Side-chain choices in a nanobody against a Rathayibacter acetyltransferase

The target, a Rathayibacter acetyltransferase or one domain of it: MISEVHHDEDHSRYTLWLEGEAVGLADYTRRGTDVVFLHTEIAPEHRHEGLGQRLIEAALDDAHQRGAQVVPLCPFVAQFISEHPDYQEMVAR

The starting nanobody: QVQLQESGGGLVQAGGSLRLSCAASGNIVSTNIMGWYRQAPGKEREFVAAILSDGALHYADSVKGRFTISRDNAKNTVYLQMNSLKPEDTAVYYCASVTNGYWGQGTQVTVSS

Computed backbone of the complex, before any changes:
């Protein structure tokens, strides 16, 4: 089973695709160069498979590669960062 | 290391108001993203409001215009003023230091119709 995470800049979101079907999203808005994560969603039938962590990990890695800091307002992203301290240094103030 | 303690929850009639407080044990409110989150029974935790260290404010659409986040840096305390409460606002409300990943234990808000 192949999963991909795409950055959809036109809609300000990262999307998780599983075998060509969109099964998750992470919505953001911009604050200057910062990425403000507002909402994360995984299709109910795919929850508990680690796909949310895969989506957020890819989104944070992409933001880091772009030199952006993040504002993790979405509770899933906030919890992910609390569990993965290496990401805390990219959190904006 | 840092403890967050929420207070001010309770039972209120629809249309009423409550003010929640979040006291932090360390001097972190002025230098961190502070936020309020809520979780209703059987639902996922959701974002309510945040105040960034520079004072910028963010609100969920469902509470915009009704709730106001504020802080008192001298008291190391964050507040959530909740007006025009609705039954769907019923939840446990959590304070968080988002930058550090610290969470309070929560305070119950119940809005009766």
């Amino acid at each position: 089973m192949i999963s991909e995470v795409h950055h959809d800049e036109d809609h300000s979101r990262y999307t998780l695709w599983l075998e060509g079907e969109a099964v998750g999203l992470a919505d953001y808005t911009r604050r200057g160069t910062d990425v403000v994560f507002l909402h994360t969603e995984i299709a109910p039938e795919h929850r508990h498979e680690g796909l949310g962590q895969r989506l957020i990990e890819a989104a944070l890695d992409d933001a880091h590669q772009r030199g952006a800091q993040v504002v993790p307002l979405c509770p899933f992203v906030a919890q992910f960062i609390s569990e993965h301290p290496d990401y805390q240094e990219m959190v904006a103030r | 290391q840092v403890q967050l303690q929420e207070s001010g929850g309770g039972l209120v009639q629809a249309g009423g108001s409550l003010r929640l407080s979040c006291a932090a044990s360390g001097n972190i409110v002025s230098t961190n993203i502070m936020g309020w989150y809520r979780q209703a029974p059987g639902k996922e935790r959701e974002f309510v409001a945040a105040i960034l260290s520079d004072g910028a404010l963010h609100y969920a659409d469902s509470v915009k215009g009704r709730f106001t986040i504020s802080r008192d840096n001298a008291k190391n305390t964050v507040y959530l003023q909740m007006n025009s409460l609705k039954p769907e606002d019923t939840a446990v409300y959590y304070c968080a230091s988002v930058t550090n990943g610290y969470w309070g234990q929560g305070t119950q808000v119940t809005v009766s119709s």

The site centers on the target's V71, P72, L73 and P75, a largely nonpolar stretch that initially meets binder Y37, F47, A50, L52, H58 and V98, among others. Target R31 and the C-terminal R93 offer charged and polar groups to the binder's CDR2 loop. Numbering is sequential along each chain and follows no antibody scheme.

Each step alters the current lead, at first the starting nanobody, and is compared with it. All structures and binding effects here are computed, and confirming them would take experiments.

Binder T31 in CDR1 has no steady partner, and G101 in CDR3 grazes target S82. What do T31→A and G101→A do?

The pair is predicted to be tolerated, with no clear gain, so it is not kept. The alanines only brush target R93 and S82, respectively. Binder S53 gains a main-chain hydrogen bond with R93, to little apparent effect.

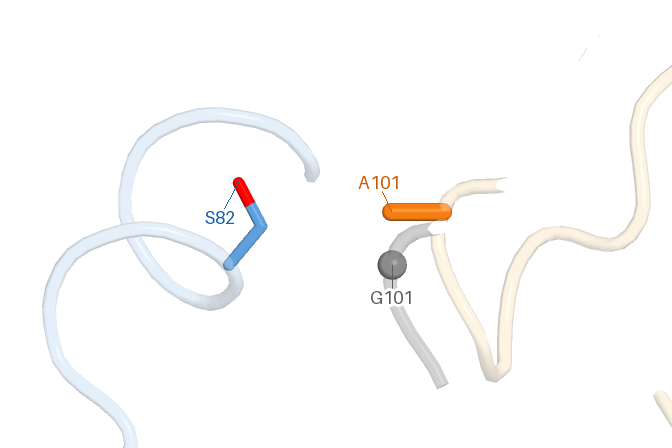
G101→A beside target S82, with the old side chain gray, the new one orange and the target's residues blue. Only one of the repeated predictions is pictured each time, with dashes for its possible hydrogen bonds; the text counts only contacts that most of the models share.

Binder A50 in CDR2 rests against target L73. What if A50→L accompanies G101→A, next to target S82?

Predicted affinity falls. L50 still meets L73, and A101 lies against target S82 and Q88. Binder Y37 gains a hydrogen bond to the backbone of target P72 but stops packing with L73, so the larger leucine may be crowding a useful framework contact.

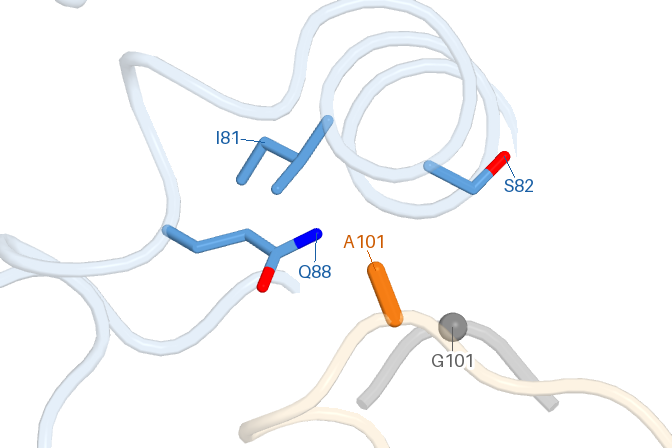
G101→A with target I81, S82 and Q88.

Binder I33 lightly touches target V71, P72, L73, V91 and A92, D54 forms a salt bridge with target R31, and G101 skirts target S82. How do I33→L, D54→V and G101→E fare?

They are predicted to weaken binding greatly. The variant cannot be placed reliably on the target, so there are no contacts to show which substitution is responsible.

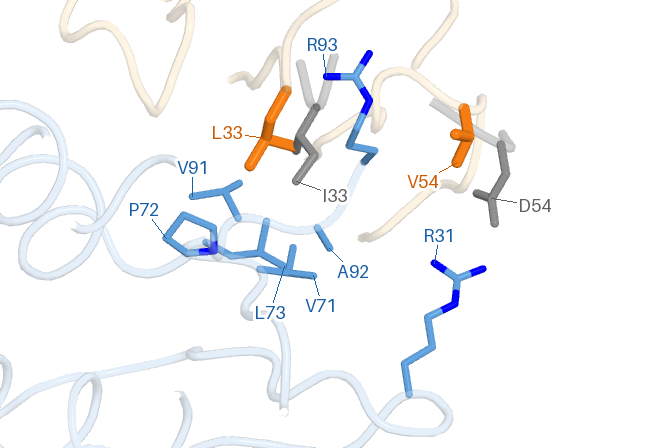
I33→L and D54→V with target R31, V71, P72, L73, V91, A92 and R93.

Suppose D54→V, which gives up the salt bridge to target R31, comes with H58→F and V98→I. Binder H58 lies against target V36 and L73, and V98 against target P72. Which way does the prediction move?

Predicted affinity rises, and this variant becomes the current lead. V54 leans on target R93 and shares a main-chain hydrogen bond with it. Binder S53 gains such a bond too, and L52 now reaches R93. F58 adds R31 to the histidine's partners and I98 stays on P72, while binder A50 loses L73. A closer fit between CDR2 and the target's tail plausibly outweighs the lost charge pair, though no single substitution can take the credit.

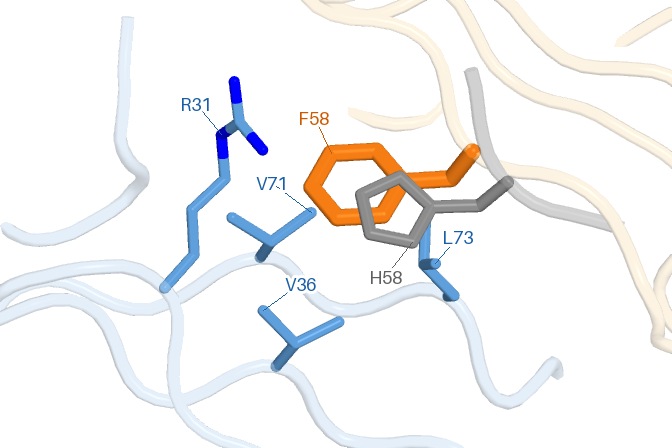
H58→F among target R31, V36, V71 and L73.

Binder L52 now contacts target V71 and R93, I33 grazes target V71, P72, V91 and A92, and G101 remains near target S82. What follows from I33→L, L52→V and G101→D?

The variant scores far below the current lead and has no dependable bound arrangement. I33→L and an acid at 101 have again appeared together in a steep loss, but their effects cannot be separated from each other or from L52→V.

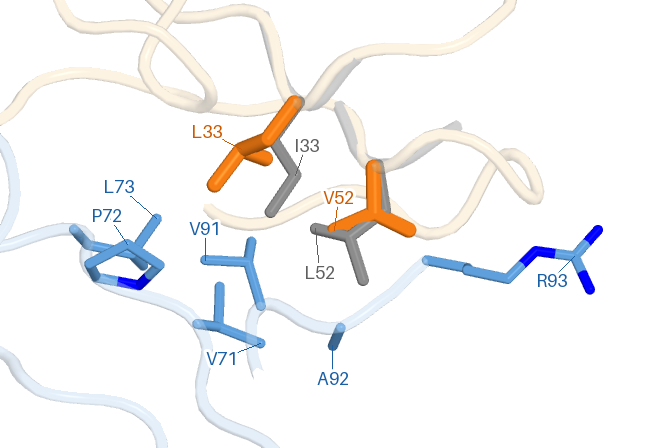
I33→L and L52→V, laid onto the earlier design's pose, with target V71, P72, L73, V91, A92 and R93.

What about L52→V with F58→M, where the binder's leucine touches target V71 and R93 and its phenylalanine covers target R31, V36 and L73?

This step is predicted to be very damaging. M58 meets R31, V71 and L73, but V52 only skims R31 and R93, and binder V54 loses both its packing and its hydrogen bond with R93. Valine may be too short to support the loop against the target's tail, although the methionine could contribute.

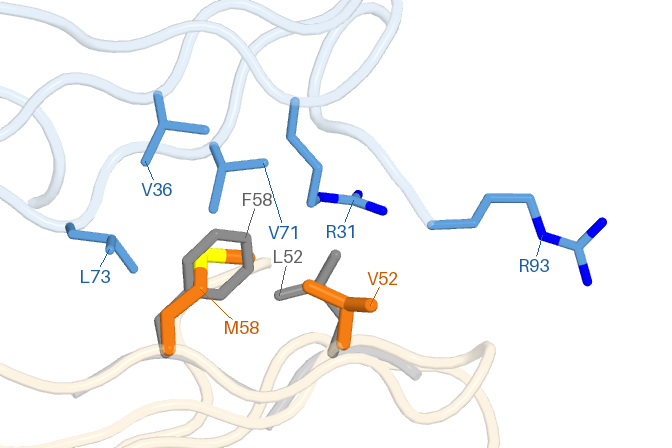
F58→M and L52→V with target R31, V36, V71, L73 and R93.

Binder S53 and V54 both bond to target R93 through the main chain. The serine's hydroxyl also bonds to R93's backbone, and the valine lies against that residue. Binder N100 just reaches target Q88. What is expected of S53→N, V54→N and N100→Y?

Together they are predicted to weaken binding. The main-chain bonds survive, N53 rests on R93, and Y100 settles against Q88. However, the hydroxyl bond is gone, as is the packing of positions 52 and 54 with R93. The losses in CDR2 probably outweigh anything the tyrosine adds.

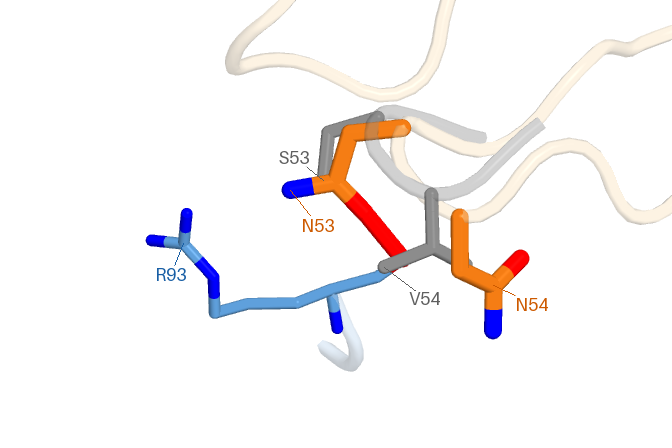
S53→N and V54→N beside target R93.

Now N100→Y, at the edge of target Q88, is paired with N32→D, at a CDR1 position with no steady target contact. How does this compare?

It scores above the current lead and replaces it. Y100 lies against Q88, and binder T99 gains packing and a backbone hydrogen bond with the same glutamine. Binder F58 also picks up target V71. The broad ring may help seat CDR3 against the helix bearing Q88. D32 finds no steady partner, though a longer-range electrostatic contribution is possible.

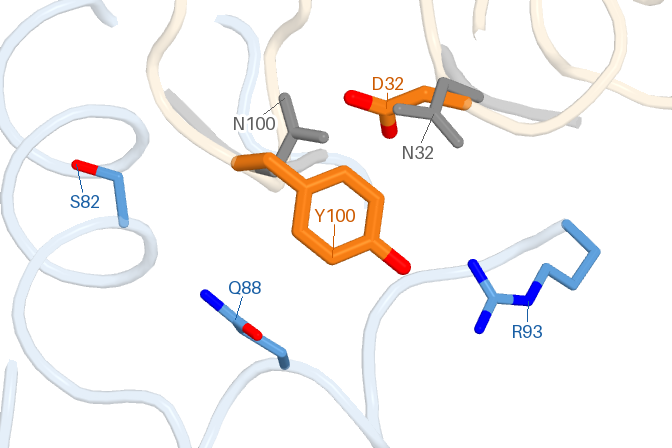
N100→Y and N32→D with target S82, Q88 and R93.

Binder V54 holds target R93 by packing and a main-chain bond, while G101 hardly reaches target S82. What happens with the aromatic substitutions V54→W and G101→Y?

Predicted affinity falls sharply. Y101 meets target A78, Q79 and S82 and hydrogen-bonds to Q79. Yet W54, though still against R93, lacks the main-chain bond, binder T99 lets go of target Q88, and binder I33 loses its packing with target V91. The rings seem to make new contacts at the expense of more valuable ones.

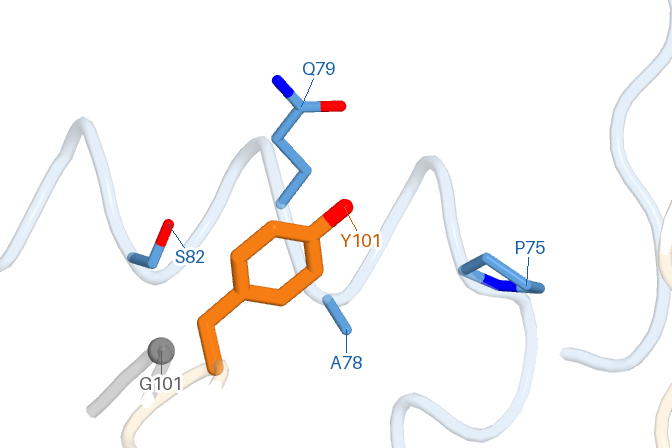
G101→Y with target P75, A78, Q79 and S82.

Binder S53 hydrogen-bonds to target R93, and F58 spans target R31, V36, V71 and L73. Where do S53→L and F58→W leave the design?

Predicted affinity is about unchanged, and the current lead stays. L53 keeps the main-chain bond and trades the hydroxyl bond for packing against R93. W58 gains target T29 and gives up V71. These exchanges may roughly cancel.

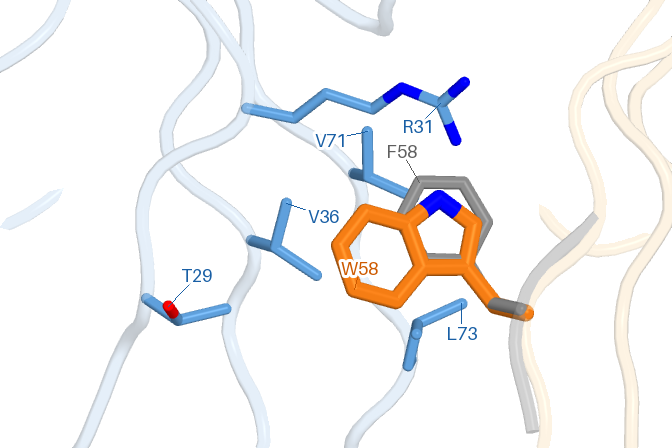
F58→W with target T29, R31, V36, V71 and L73.

Consider L52→D, A56→F and Y100→L. Binder L52 sits against target V71 and R93, A56 grazes target R31, and Y100 rests on target Q88. What results?

The combination is predicted to be damaging, and the nanobody shifts on the target. D52 forms a salt bridge with R31 and F56 lies against it, but L100 has no steady partner and binder S53 loses its hydrogen bonds to R93. One reading is that CDR2 is drawn toward R31 and away from the tail.

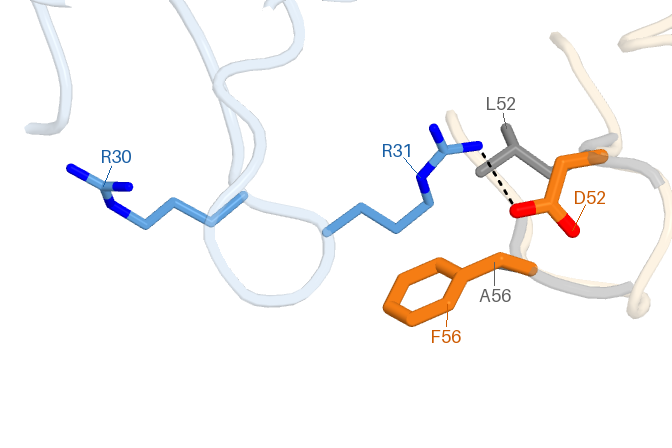
L52→D and A56→F near target R30 and R31, with the old binder laid onto the new pose.

Binder T99 contacts target Q88 and V91, bonding to Q88 through its backbone. What if T99→V joins F58→W, at the position covering target R31, V36, V71 and L73?

The pair scores far below the current lead. W58 again swaps V71 for target T29, while V99 keeps the threonine's contacts and adds target R93. Binder I33 comes away from V91, and Y100 from Q88. Those indirect losses may matter, but they do not clearly explain so large a drop.

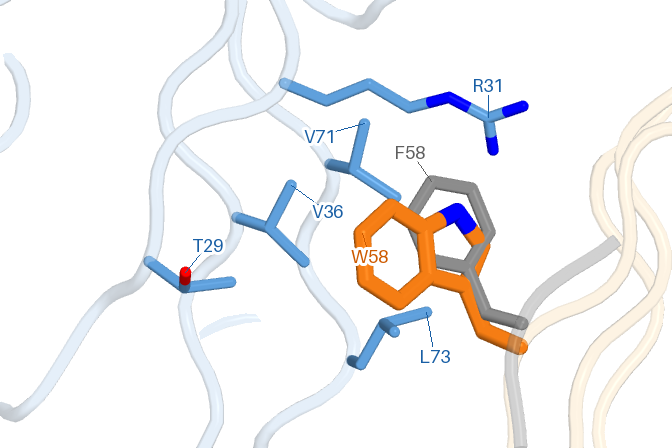
F58→W beside target T29, R31, V36, V71 and L73.

Binder S53 bonds to the backbone of target R93, and A56 only brushes target R31. How does CDR2 respond to S53→Y and A56→W?

This step is predicted to weaken binding severely. Y53 keeps the main-chain bond and lies along R93, and W56 meets R31. The serine's hydroxyl bond is lost, but that was tolerated in the variant with L53, so the contacts leave this result largely unexplained.

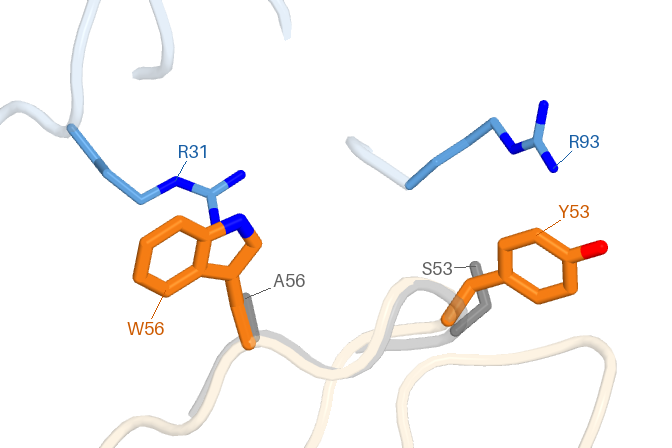
S53→Y and A56→W with target R31 and R93.

Binder I98 sits on target P72. What comes of I98→Y together with S53→N, at the serine bonded to target R93?

Predicted affinity falls steeply, and no trustworthy complex emerges. Valine and isoleucine both fit at 98, so tyrosine may be too large for the space over P72. S53→N was also part of an earlier loss and may share the blame.

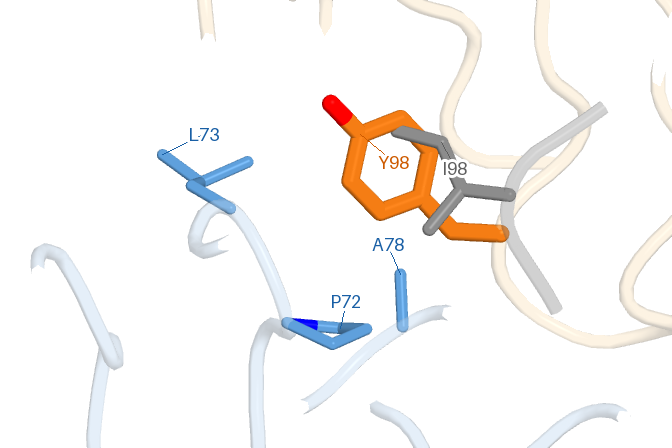
I98→Y with target P72, L73 and A78.

What do S53→R and T99→V do, given that the binder's serine bonds to target R93 and its threonine engages target Q88 and V91?

They are predicted to be tolerated, without displacing the current lead. R53 brings a like charge close to R93, but lies against it, keeps the main-chain bond and hydrogen-bonds to the backbone of target A92. V99 retains its packing but not the bond to Q88. Binder I33, I98 and Y100 lose their packing with target V91, P72 and Q88, respectively. The arginine's new contacts may compensate, and the effect of T99→V appears hard to judge apart from its company.

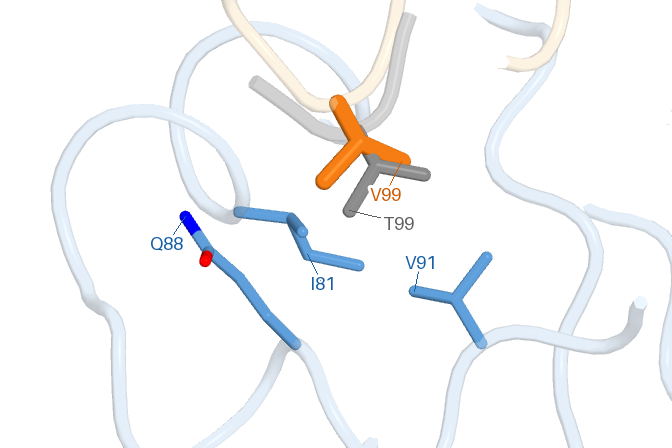
T99→V with target I81, Q88 and V91.

Take S53→T, beside target R93, with F58→N, where the binder's ring touches target R31, V36, V71 and L73. How does this pair rank?

It scores below the current lead. T53 keeps the main-chain bond and leans on R93, but does not reproduce the serine's hydroxyl bond. N58 retains only L73. A small polar amide is probably a poor match for this mostly nonpolar patch, though the threonine may also cost something.

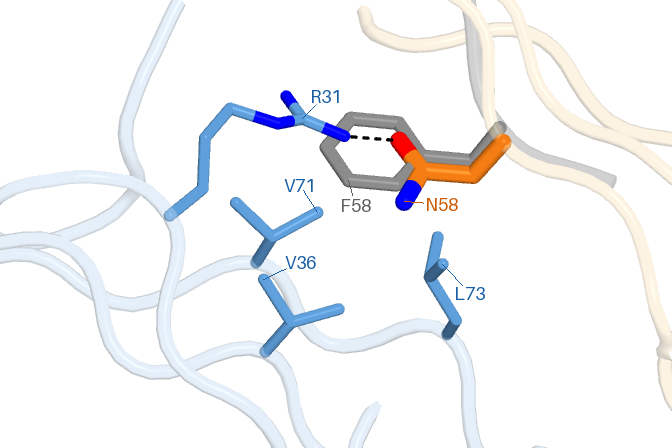
F58→N with target R31, V36, V71 and L73.

Binder L52 contacts target V71 and R93, A56 skims target R31, and T99 meets target Q88 and V91. What is the effect of L52→W, A56→E and T99→M?

The set is predicted to be highly damaging, and the nanobody's placement becomes too uncertain to read contacts from. Crowding by the larger side chains at 52 or 99 is plausible, but the cause is not isolated.

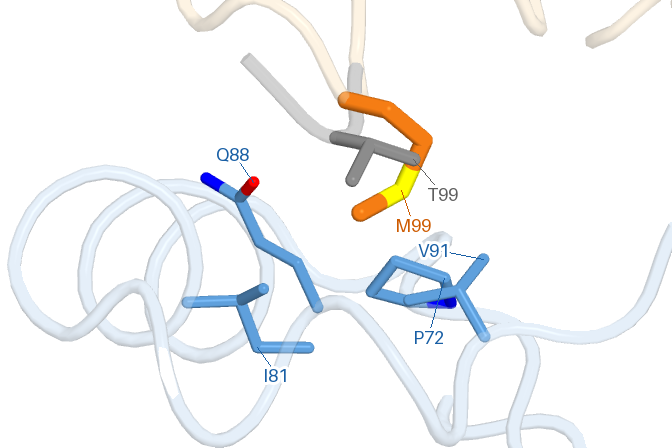
T99→M with target P72, I81, Q88 and V91.

And A56→D with F58→I, where the binder's alanine just reaches target R31 and its phenylalanine covers target R31, V36, V71 and L73?

This step is predicted to strengthen binding, and both substitutions enter the current lead. D56 forms a salt bridge with R31, while I58 keeps only L73. N58 had the same reduced footprint in a variant that lost ground, which suggests that the charge pair, isoleucine's nonpolar surface, or both make the difference. Here the salt bridge also comes without disturbing the bonds to target R93.

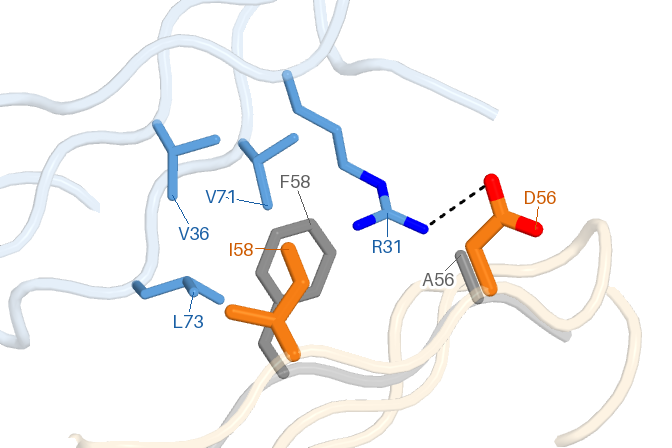
F58→I and A56→D with target R31, V36, V71 and L73.

Binder L52 still lies against target V71 and R93, T99 against target Q88 and V91, and Y100 against Q88. What do L52→T, T99→E and Y100→N bring?

Predicted affinity falls a long way. T52 hydrogen-bonds to the backbone of R93 but lacks the leucine's packing, E99 keeps only V91, and N100 has no steady partner. Binder I33 loses V91, and V54 its main-chain bond with R93. The hold of both CDR2 and CDR3 appears to loosen, despite new contacts from binder F47 and A50 to target L38 and L73.

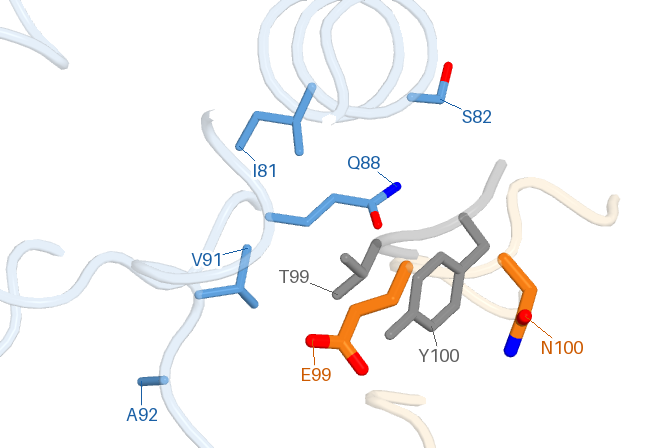
T99→E and Y100→N with target I81, S82, Q88, V91 and A92.

The best design overall carries N32→D, D54→V, A56→D, H58→I, V98→I and N100→Y. It scores far above the starting nanobody, and its interface is predicted with confidence.

Its sequence: QVQLQESGGGLVQAGGSLRLSCAASGNIVSTDIMGWYRQAPGKEREFVAAILSVGDLIYADSVKGRFTISRDNAKNTVYLQMNSLKPEDTAVYYCASITYGYWGQGTQVTVSS

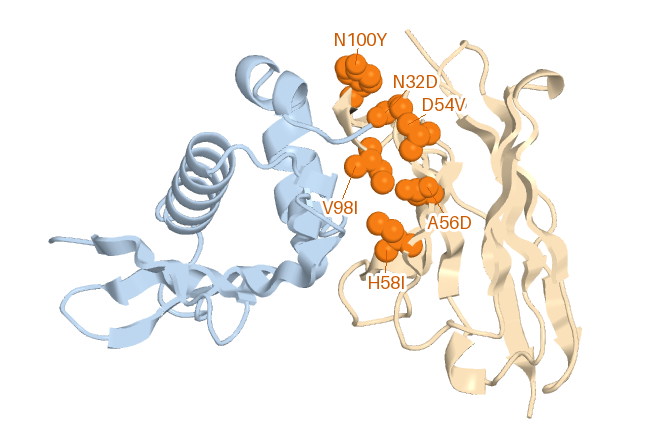
The whole final complex, with the target pale blue, the binder pale orange and the side chains that differ from the start as orange spheres.

The predictions favor a binder that covers the target's nonpolar center with fitting hydrophobic side chains. Binder Y37, F47 and I58 surround target L73, with Y37 also bonding to its backbone. I98 sits on target P72, and I33 touches target V71 and V91.

Around that center, they favor leucine at binder 52, serine at 53 and valine at 54, which hold target R93 through packing and hydrogen bonds to its backbone. An aspartate at 56 pairs with target R31, and designs with the aspartate at 52 or 54 instead rank lower. In CDR3, threonine at 99 and tyrosine at 100 engage target Q88.

They disfavor variants that replace L52, put leucine at 33 or 50, place tyrosine at 98, add aromatic rings at 53, 54 or 56, or bring an acid or a ring to 101. These substitutions all came in combinations, so each warning is provisional. Overall, the predictions favor new contacts that leave the hold on target L73, Q88 and R93 intact.